Nanobody variants against a PadR transcription regulator domain protein

The target was the transcription regulator PadR N-terminal domain-containing protein from Alphaproteobacteria.

Target sequence: MNVKTLCLGVLSLGDASGYEIRKMFEEGRFAYFYQASYGSIYPALAELLKSGDVTCTVQAQDGRPDKKIYAISPMGLEAFRAALKKNPEMDRVRSETLFMMFFADQMEDDHLADVFDAYAELHRTIVDKIKSLDNEGVSRGRRFVRGYGLAFSEGVLKYMDGNREALLSAPKGEGWRDMEALRECLDKQREEDQ

Starting nanobody (VHH), numbered sequentially along the chain: EVQLLESGGGEVQPGGSLRLSCAASGFTTSINAMSWYRQAPGKQREWVSTIQDGGRTAYAESVKGRFTISRDNAKNTLYLQMSSLRAEDTAVYYCAAFTPNDRTMITKTYWGQGTLVTVKP

Predicted structure:
């Protein structure tokens, strides 16, 4: 699913400024699915304007610059609903934190602890934010996604809290340099899948 | 000056056909999308169909399979071929053109004055 389709999704919920669309992806519920910066959002909006899937009007504001309001067009709404009929692609999860944890034996101990604790704090912030939200009048889909996000971050915190000592206090071994063992494991997996 | 002029409206029996035209003139930039809207007496204006510059079309569910939108770029004219007309298709039909500004991206929308289509009961 591309950034243009995600923008149509936001605008299907209501008219929005470019700032509001960006905030939905950076700090809103859509941040759990897809992280998009304003660097990718505004080019996507420009393409949608040129295709007629989105329109943009000006809202005058006293004592402030005029506000640009984006709206999904009827053609854009049809395109978004057609995208929802397709099967979703497999999740593409990317975590630099988990990547670094995989290579913990090659990290300085103080830095490893700092990276670990920062990640735990991120999930604590997510949990606190979701718990502060009012579910009254919220659609069934939005409520489901909130609950999923809460369960995910609480599960992550439980695992991290329970395994902090195991990661940060374990002696560094030499087993991390064992590509031969990894290749043998991968070959076994391939044979079993055939 | 920019103008959109609809024509082709009239009275027709149920099951009949009409072809609406919209001549666009006075545009200094390309028109990114053109649409038909309609408004029945006492009701809000509703979207009927859109064709974009690249030829992609979309239709309201109530007219799919019965109406066909097309555009002649050489004549700068929008068409709506209506067939299998029903009493509920009775409305004033409006042509609309959408031109986003290349620099500001603000969409300017132009409307015609409309052409009446009456499908007899």
């Amino acid at each position: 699913m591309n950034v243009k389709t995600l923008c149509l999704g936001v605008l299907s919920l209501g008219d929005a400024s470019g700032y509001e669309i960006r905030k939905m992806f950076e700090e809103g519920r859509f941040a759990y699915f897809y992280q998009a910066s304003y660097g990718s959002i505004y080019p996507a909006l420009a393409e949608l304007l040129k295709s007629g899937d989105v329109t943009c009007t000006v809202q005058a504001q006293d004592g402030r610059p005029d506000k640009k309001i984006y709206a999904i067009s009827p053609m854009g709404l049809e395109a978004f609903r057609a995208a929802l009929k397709k099967n979703p692609e497999m999740d593409r999860v990317r975590s630099e934190t988990l990547f670094m944890m995989f290579f913990a034996d090659q990290m300085e101990d103080d830095h490893l602890a700092d990276v670990f604790d920062a990640y735990a704090e991120l999930h604590r912030t997510i949990v606190d934010k979701i718990k502060s939200l009012d579910n009254e009048g919220v659609s069934r889909g939005r409520r489901f996604v909130r609950g999923y996000g809460l369960a995910f971050s609480e599960g992550v915190l439980k695992y991290m809290d329970g395994n902090r000592e195991a990661l940060l206090s374990a002696p560094k071994g030499e087993g991390w340099r064992d590509m031969e063992a990894l290749r043998e494991c991968l070959d076994k997996q391939r044979e079993e899948d055939q | 000056e920019v103008q959109l002029l609809e024509s082709g409206g009239g009275e027709v029996q149920p099951g009949g056909s009409l072809r609406l035209s919209c001549a666009a003139s006075g545009f200094t930039t390309s028109i990114n999308a053109m649409s038909w809207y309609r408004q029945a007496p006492g009701k809000q204006r509703e979207w009927v169909s859109t064709i974009q510059d690249g030829g992609r079309t979309a239709y309201a569910e109530s007219v799919k399979g019965r109406f066909t939108i097309s555009r002649d770029n050489a004549k700068n004219t929008l068409y709506l071929q209506m067939s299998s007309l029903r009493a509920e298709d009775t409305a004033v039909y409006y042509c609309a053109a959408f031109t986003p500004n290349d620099r500001t991206m603000i969409t300017k929308t132009y409307w015609g004055q409309g052409t009446l289509v009456t499908v007899k009961p």

The structures and outcomes described here are all predictions, with no affinity measurements behind them.

Round 1 placed two lysines in the binder, A58K in CDR2 and I106K in CDR3, and the variant underperformed the starting design in silico by a wide margin. A58 had rested against target M75 and E78, while I106 had lain across target strand residues T57, V58 and K68. The variant could not be placed reliably on the target. A lysine at 106 would trade a hydrophobic contact for a positive charge beside target K68, a plausible penalty, although the two mutations were not separated. The starting design remained the incumbent.

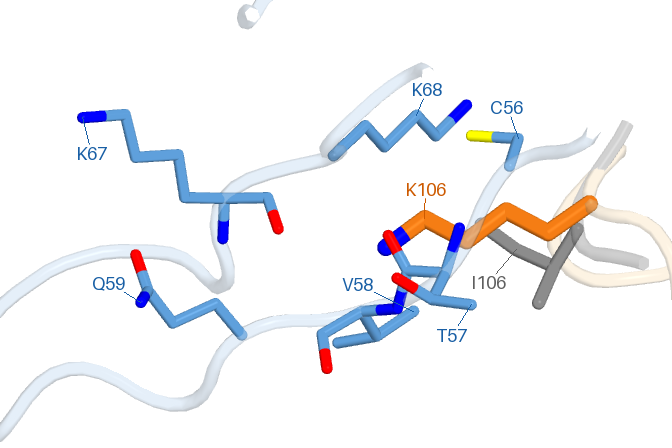
I106K laid onto the earlier design's pose near target T57, V58 and K68, with the old side chain in gray, the new one in orange and target residues in blue. Dashes in these pictures mark polar contacts in a single prediction; the description keeps to bonds found in a majority of the models.

Round 2 tried P100L in CDR3, which underperformed the incumbent in silico. The proline had only grazed target L49, and the leucine variant gave no dependable model of the complex. Removing proline's backbone constraint may have been costly in this version of the loop, but the contacts did not establish a cause. The mutation was dropped.

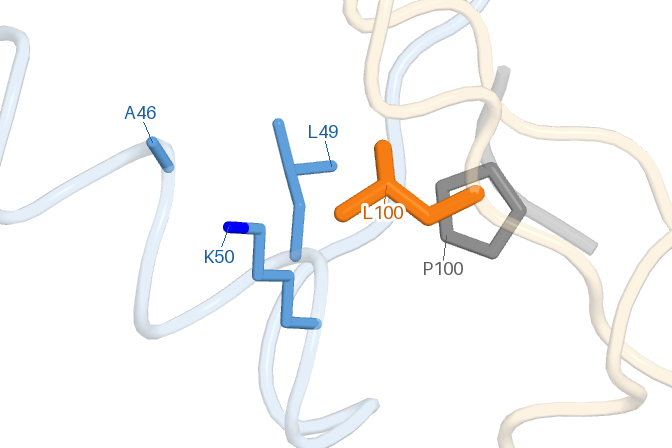
P100L laid onto the earlier design's pose, beside target A46, L49 and K50.

In round 3, the CDR3 mutation F98T outperformed the incumbent in silico. Neither residue made a consistent contact with the target. The visible change lay in CDR1, where binder N32 moved its hydrogen bond from the backbone of target K50 to that of target L49. Replacing a bulky ring with a small side chain near the base of CDR3 may have let the loops settle differently, so any benefit was probably indirect. F98T was carried forward.

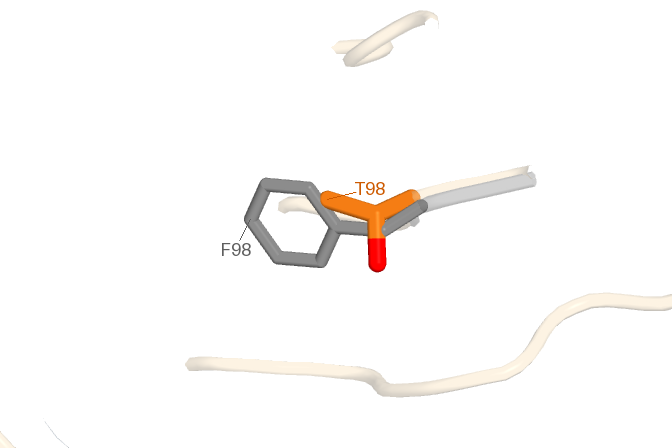
F98T, with no target residue near enough to be drawn.

Round 4 combined Q52N in CDR2 with D102L in CDR3, and the pair outperformed the incumbent in silico. N52 kept the glutamine's contact with target M75, and its shorter amide side chain added a hydrogen bond to the backbone of target S51. D102 had lacked a stable partner, whereas L102 lay against target helix residues L49 and K50, where a leucine and the aliphatic stem of a lysine offer nonpolar surface. Binder M105 also picked up target L45 and Y70. Either mutation could have supplied the gain, and both entered the incumbent.

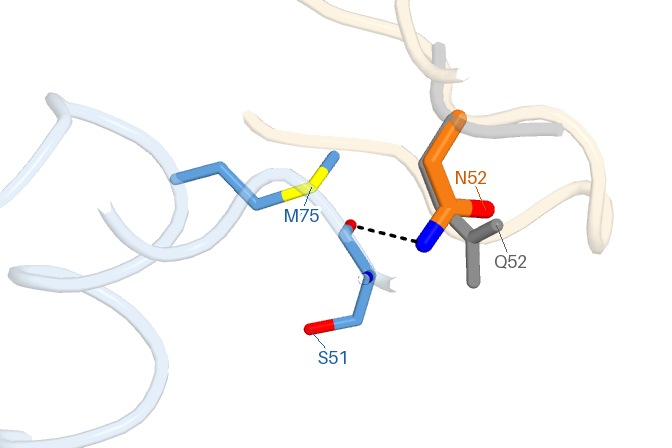
Q52N beside target S51 and M75.

Round 5 made the adjacent CDR2 mutations A58K and Y59H; in silico, the result underperformed the incumbent. K58 still met target M75 and E78, and H59 brushed target E78 as lightly as the tyrosine had. In the binder framework, W47 gained contact with target E78, but K64 lost its salt bridge to that residue. The longer side chain at 58 may have disturbed this charge pair without forming one of its own, though a contribution from Y59H could not be excluded. Neither was kept.

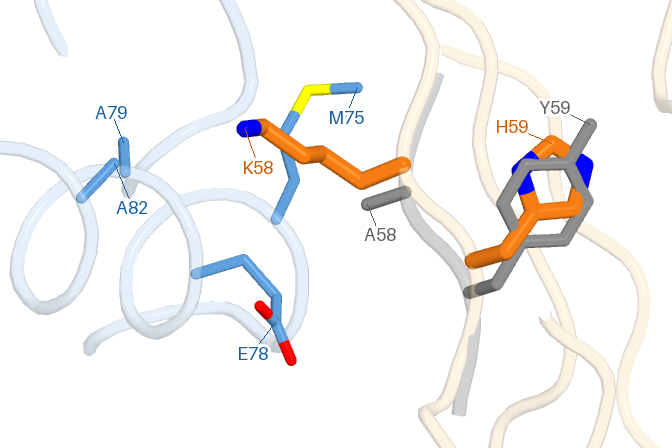
A58K and Y59H near target M75, E78, A79 and A82.

With M105F in CDR3, round 6 finished about level with the incumbent in silico. Methionine had touched target L45, A46, L49 and Y70. Phenylalanine kept the contacts with A46, L49 and Y70 and exchanged L45 for C56. This largely nonpolar patch between helix and strand appeared to accept a flexible chain or an aromatic ring equally well. M105 stayed.

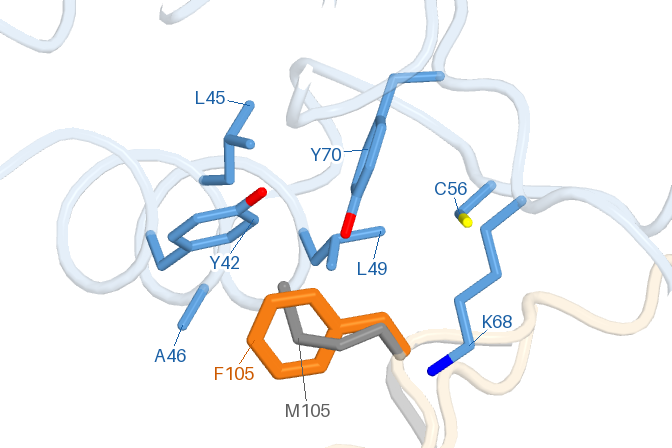
M105F among target L45, A46, L49, C56 and Y70.

Round 7 paired I51L in CDR2 with T107P in CDR3 and heavily underperformed the incumbent in silico. I51 had made only glancing contact with target M75. T107 had been much more involved, sitting against target T55 and holding target C56 through both a backbone-to-backbone hydrogen bond and a bond from its side chain to the C56 backbone. No trustworthy binding arrangement emerged for the variant. Proline has neither a backbone NH nor a hydroxyl, which made disrupted pairing with the target strand the likely explanation. The pair was discarded.

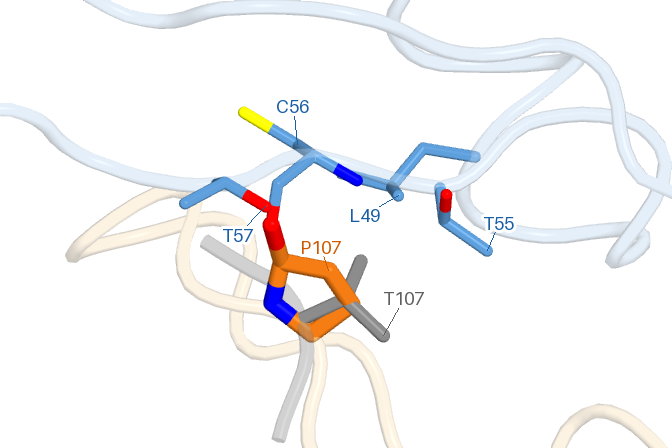
T107P next to target L49, T55, C56 and T57.

The CDR3 mutation T104S, in round 8, roughly matched the incumbent in silico. Both residues formed a hydrogen bond to target K68 through their own backbone, so threonine's extra methyl group seemed to matter little. The incumbent kept T104.

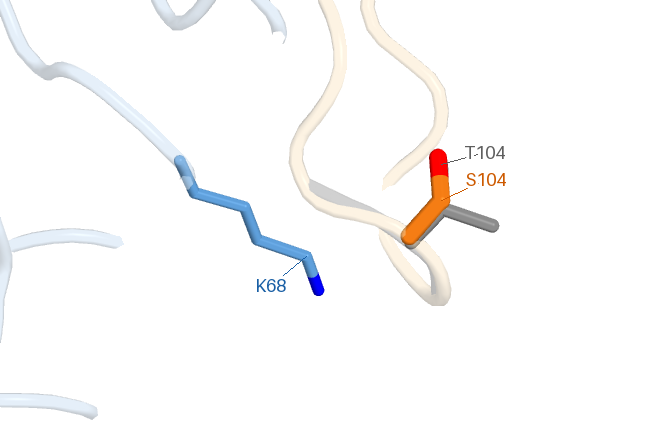
T104S beside target K68.

Round 9 tested T107M alone, and it underperformed the incumbent in silico by a large margin. Methionine retained the contact with target T55 and reached target L49, but the hydrogen bonding to target C56 disappeared, including the link between the backbones. Unlike proline, methionine has a backbone NH, so that group alone was evidently insufficient. Threonine's hydroxyl and its strand-favoring branched shape probably held this segment in register, and added nonpolar contact did not compensate. T107 was retained.

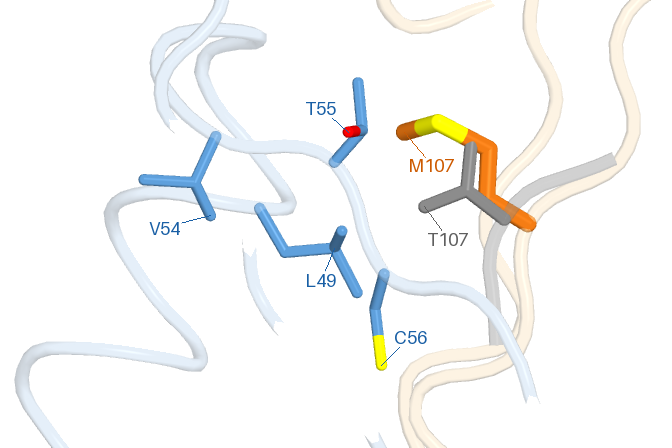
T107M near target L49, V54, T55 and C56.

Round 10 brought together A58L in CDR2 and L102I in CDR3, a combination that underperformed the incumbent in silico. L58 added target P74 to the existing contacts with M75 and E78, and binder R56 gained a hydrogen bond to the backbone of target M75. However, the salt bridge from binder K64 to target E78 was lost again, and I102 kept target K50 while losing L49. Either change could have been responsible, but the parallel with round 5 suggested that larger residues at 58 interfered with the salt bridge. Both mutations were set aside.

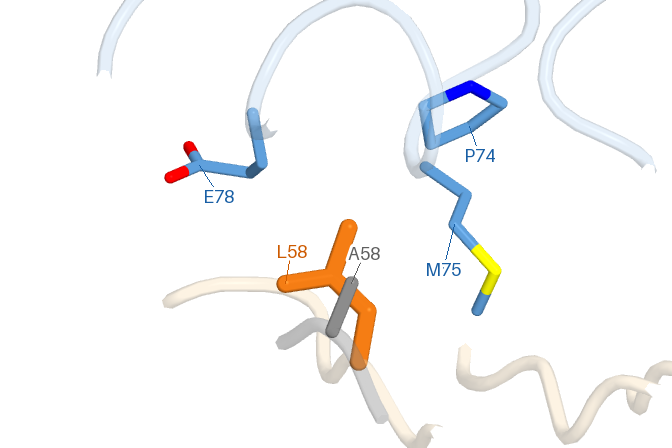
A58L against target P74, M75 and E78.

In round 11, T29F in CDR1 and P100L in CDR3 together performed about as well as the incumbent in silico. Position 29 had no lasting contact with the target before or after. P100 by now rested on target L49, and leucine extended that contact to target K50. Meanwhile, binder L102 lost target K50, M105 lost target L45, and N32 lost its bond to the target L49 backbone. The gains and losses may have offset each other, and the incumbent was unchanged.

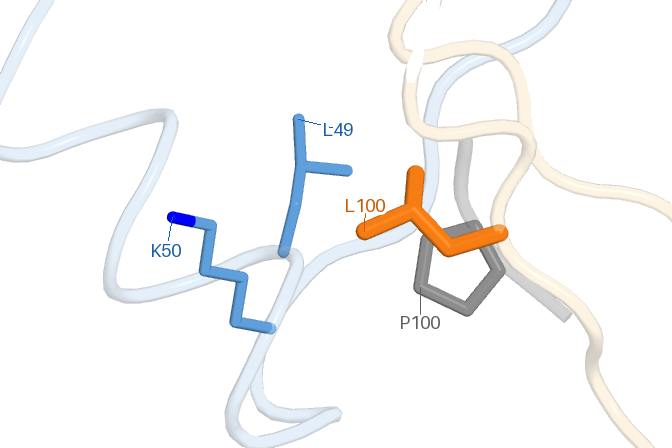
P100L beside target L49 and K50.

Round 12 changed two CDR3 residues, L102K and K108A, with no appreciable difference from the incumbent in silico. K102 gave up the leucine's contacts with target L49 and K50, and binder M105 lost target L45. Position 108 engaged the target consistently as neither lysine nor alanine. Unless K108A masked a penalty, the nonpolar contact at 102 was dispensable, which was a reason not to credit round 4 to D102L alone. Neither mutation was adopted.

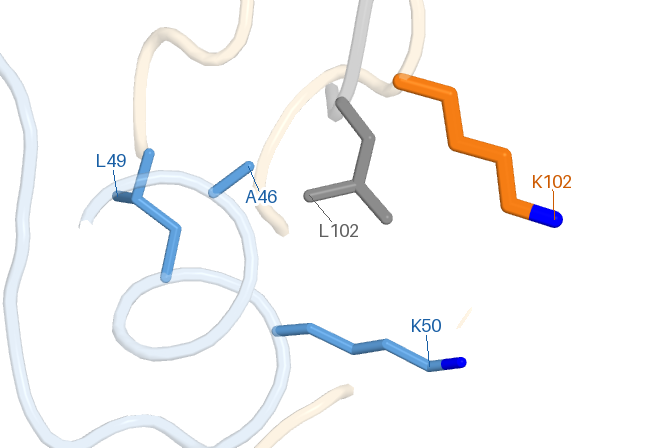
L102K near target A46, L49 and K50.

Round 13 introduced two tyrosines, N52Y in CDR2 and P100Y in CDR3, and the variant severely underperformed the incumbent in silico. N52 had bonded to the backbone of target S51 and touched target M75, while P100 had contacted target L49. The modelled complex was too uncertain to assign new contacts. An aromatic ring may not have fitted where the short amide approached the target backbone, although crowding at 100 was also possible. The incumbent stood.

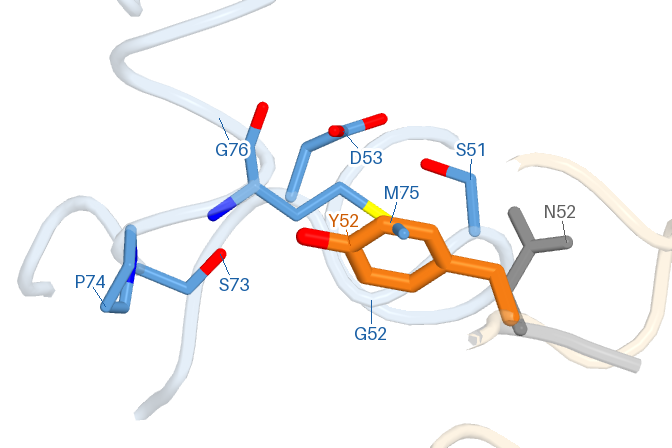
N52Y laid onto the earlier design's pose, near target S51, G52, D53, P74 and M75.

T50F and N52F, both in CDR2, made up round 14 and also greatly underperformed the incumbent in silico. Binder T50 and N52 had both lain against target M75, and with phenylalanines in their place no convincing complex was predicted. F52 could not supply the side-chain hydrogen bond to target S51, and two rings probably overfilled the space around target M75. This agreed with round 13, though neither round isolated position 52. Both mutations were rejected.

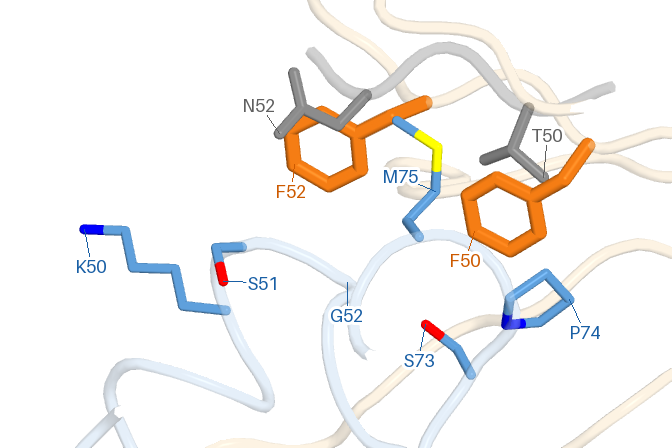
T50F and N52F near target K50, S51, G52, P74 and M75.

Round 15 took I51L by itself, and it was on a par with the incumbent in silico. Leucine skimmed target M75 just as isoleucine had, and binder A58 lost its contact with target E78 at no evident cost. Because this CDR2 swap was tolerated alone, the large drop in round 7 was best attributed to T107P. I51 remained in place.

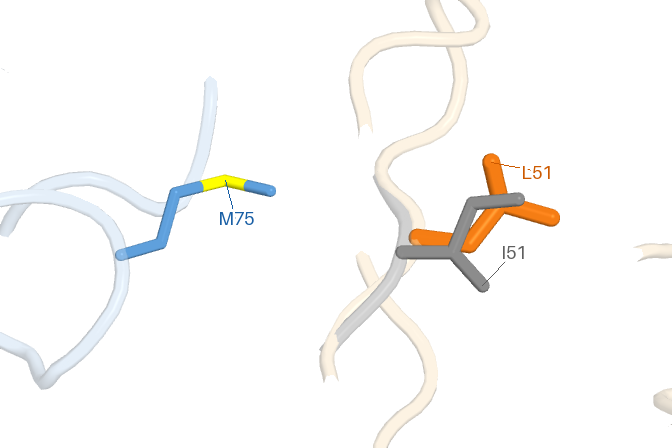
I51L beside target M75.

Round 16 joined T50S in CDR2 to P100L in CDR3, and this variant outperformed the incumbent in silico. The smaller S50 preserved the contact with target M75. L100 covered target K50 as well as L49, while binder L102 lost target K50 and M105 lost target L45 and Y70. P100L had been unfavorable alone in the starting design and neutral alongside T29F, so its value appeared to depend on the surrounding sequence. Serine may have eased the fit around target M75, but T50S was never tested alone and the contacts did not clearly explain the gain. Both mutations were kept.

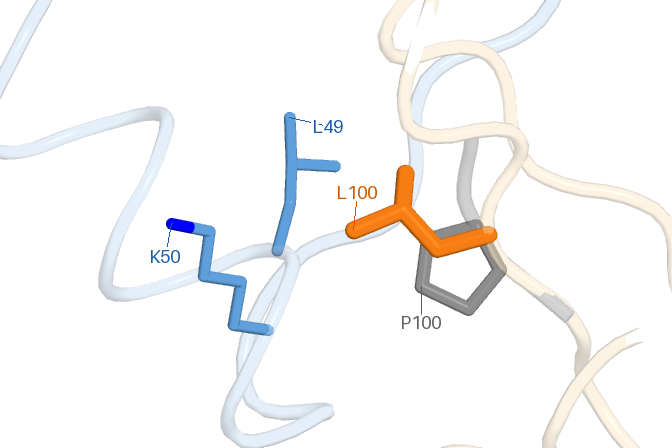
P100L with target L49 and K50.

The round 16 variant was the best design overall. It carried T50S, Q52N, F98T, P100L and D102L and far outperformed the starting design in silico, with an interface predicted at moderate confidence.

Final sequence: EVQLLESGGGEVQPGGSLRLSCAASGFTTSINAMSWYRQAPGKQREWVSSINDGGRTAYAESVKGRFTISRDNAKNTLYLQMSSLRAEDTAVYYCAATTLNLRTMITKTYWGQGTLVTVKP

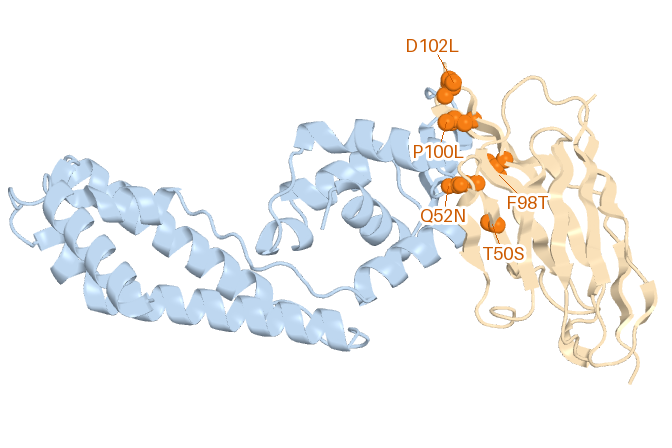
The whole final complex, with the target in pale blue, the binder in pale orange and the side chains that differ from the start as orange spheres.

Taken together, the predictions favored a binder that paired CDR3 with the target strand around C56. The clearest requirement was threonine at binder position 107, where proline and methionine were both strongly disfavored. Beside it, I106 covered target V58 and K68 and was probably best left hydrophobic. Position 105 accepted methionine or phenylalanine against target A46 and L49, and position 104, working through its backbone, accepted threonine or serine. Target L49 and K50 could be covered by leucine at 100 or 102, although neither was shown to help on its own. Away from the contact surface, threonine was preferred to phenylalanine at 98.

Around target M75, the predictions favored small binder side chains: serine or threonine at 50, asparagine at 52 to reach the backbone of target S51, and alanine at 58. These were flanked by binder W47 on target P74, hydrogen bonds from N32 to the target K50 backbone and from the Y59 backbone to target E78, and salt bridges from R56 to target D53 and from K64 to target E78. The changes to avoid were those that broke the hydrogen bonding at 107 and, on the weaker evidence of paired mutations, aromatic rings at 50 and 52, lysine at 106, and larger residues at 58.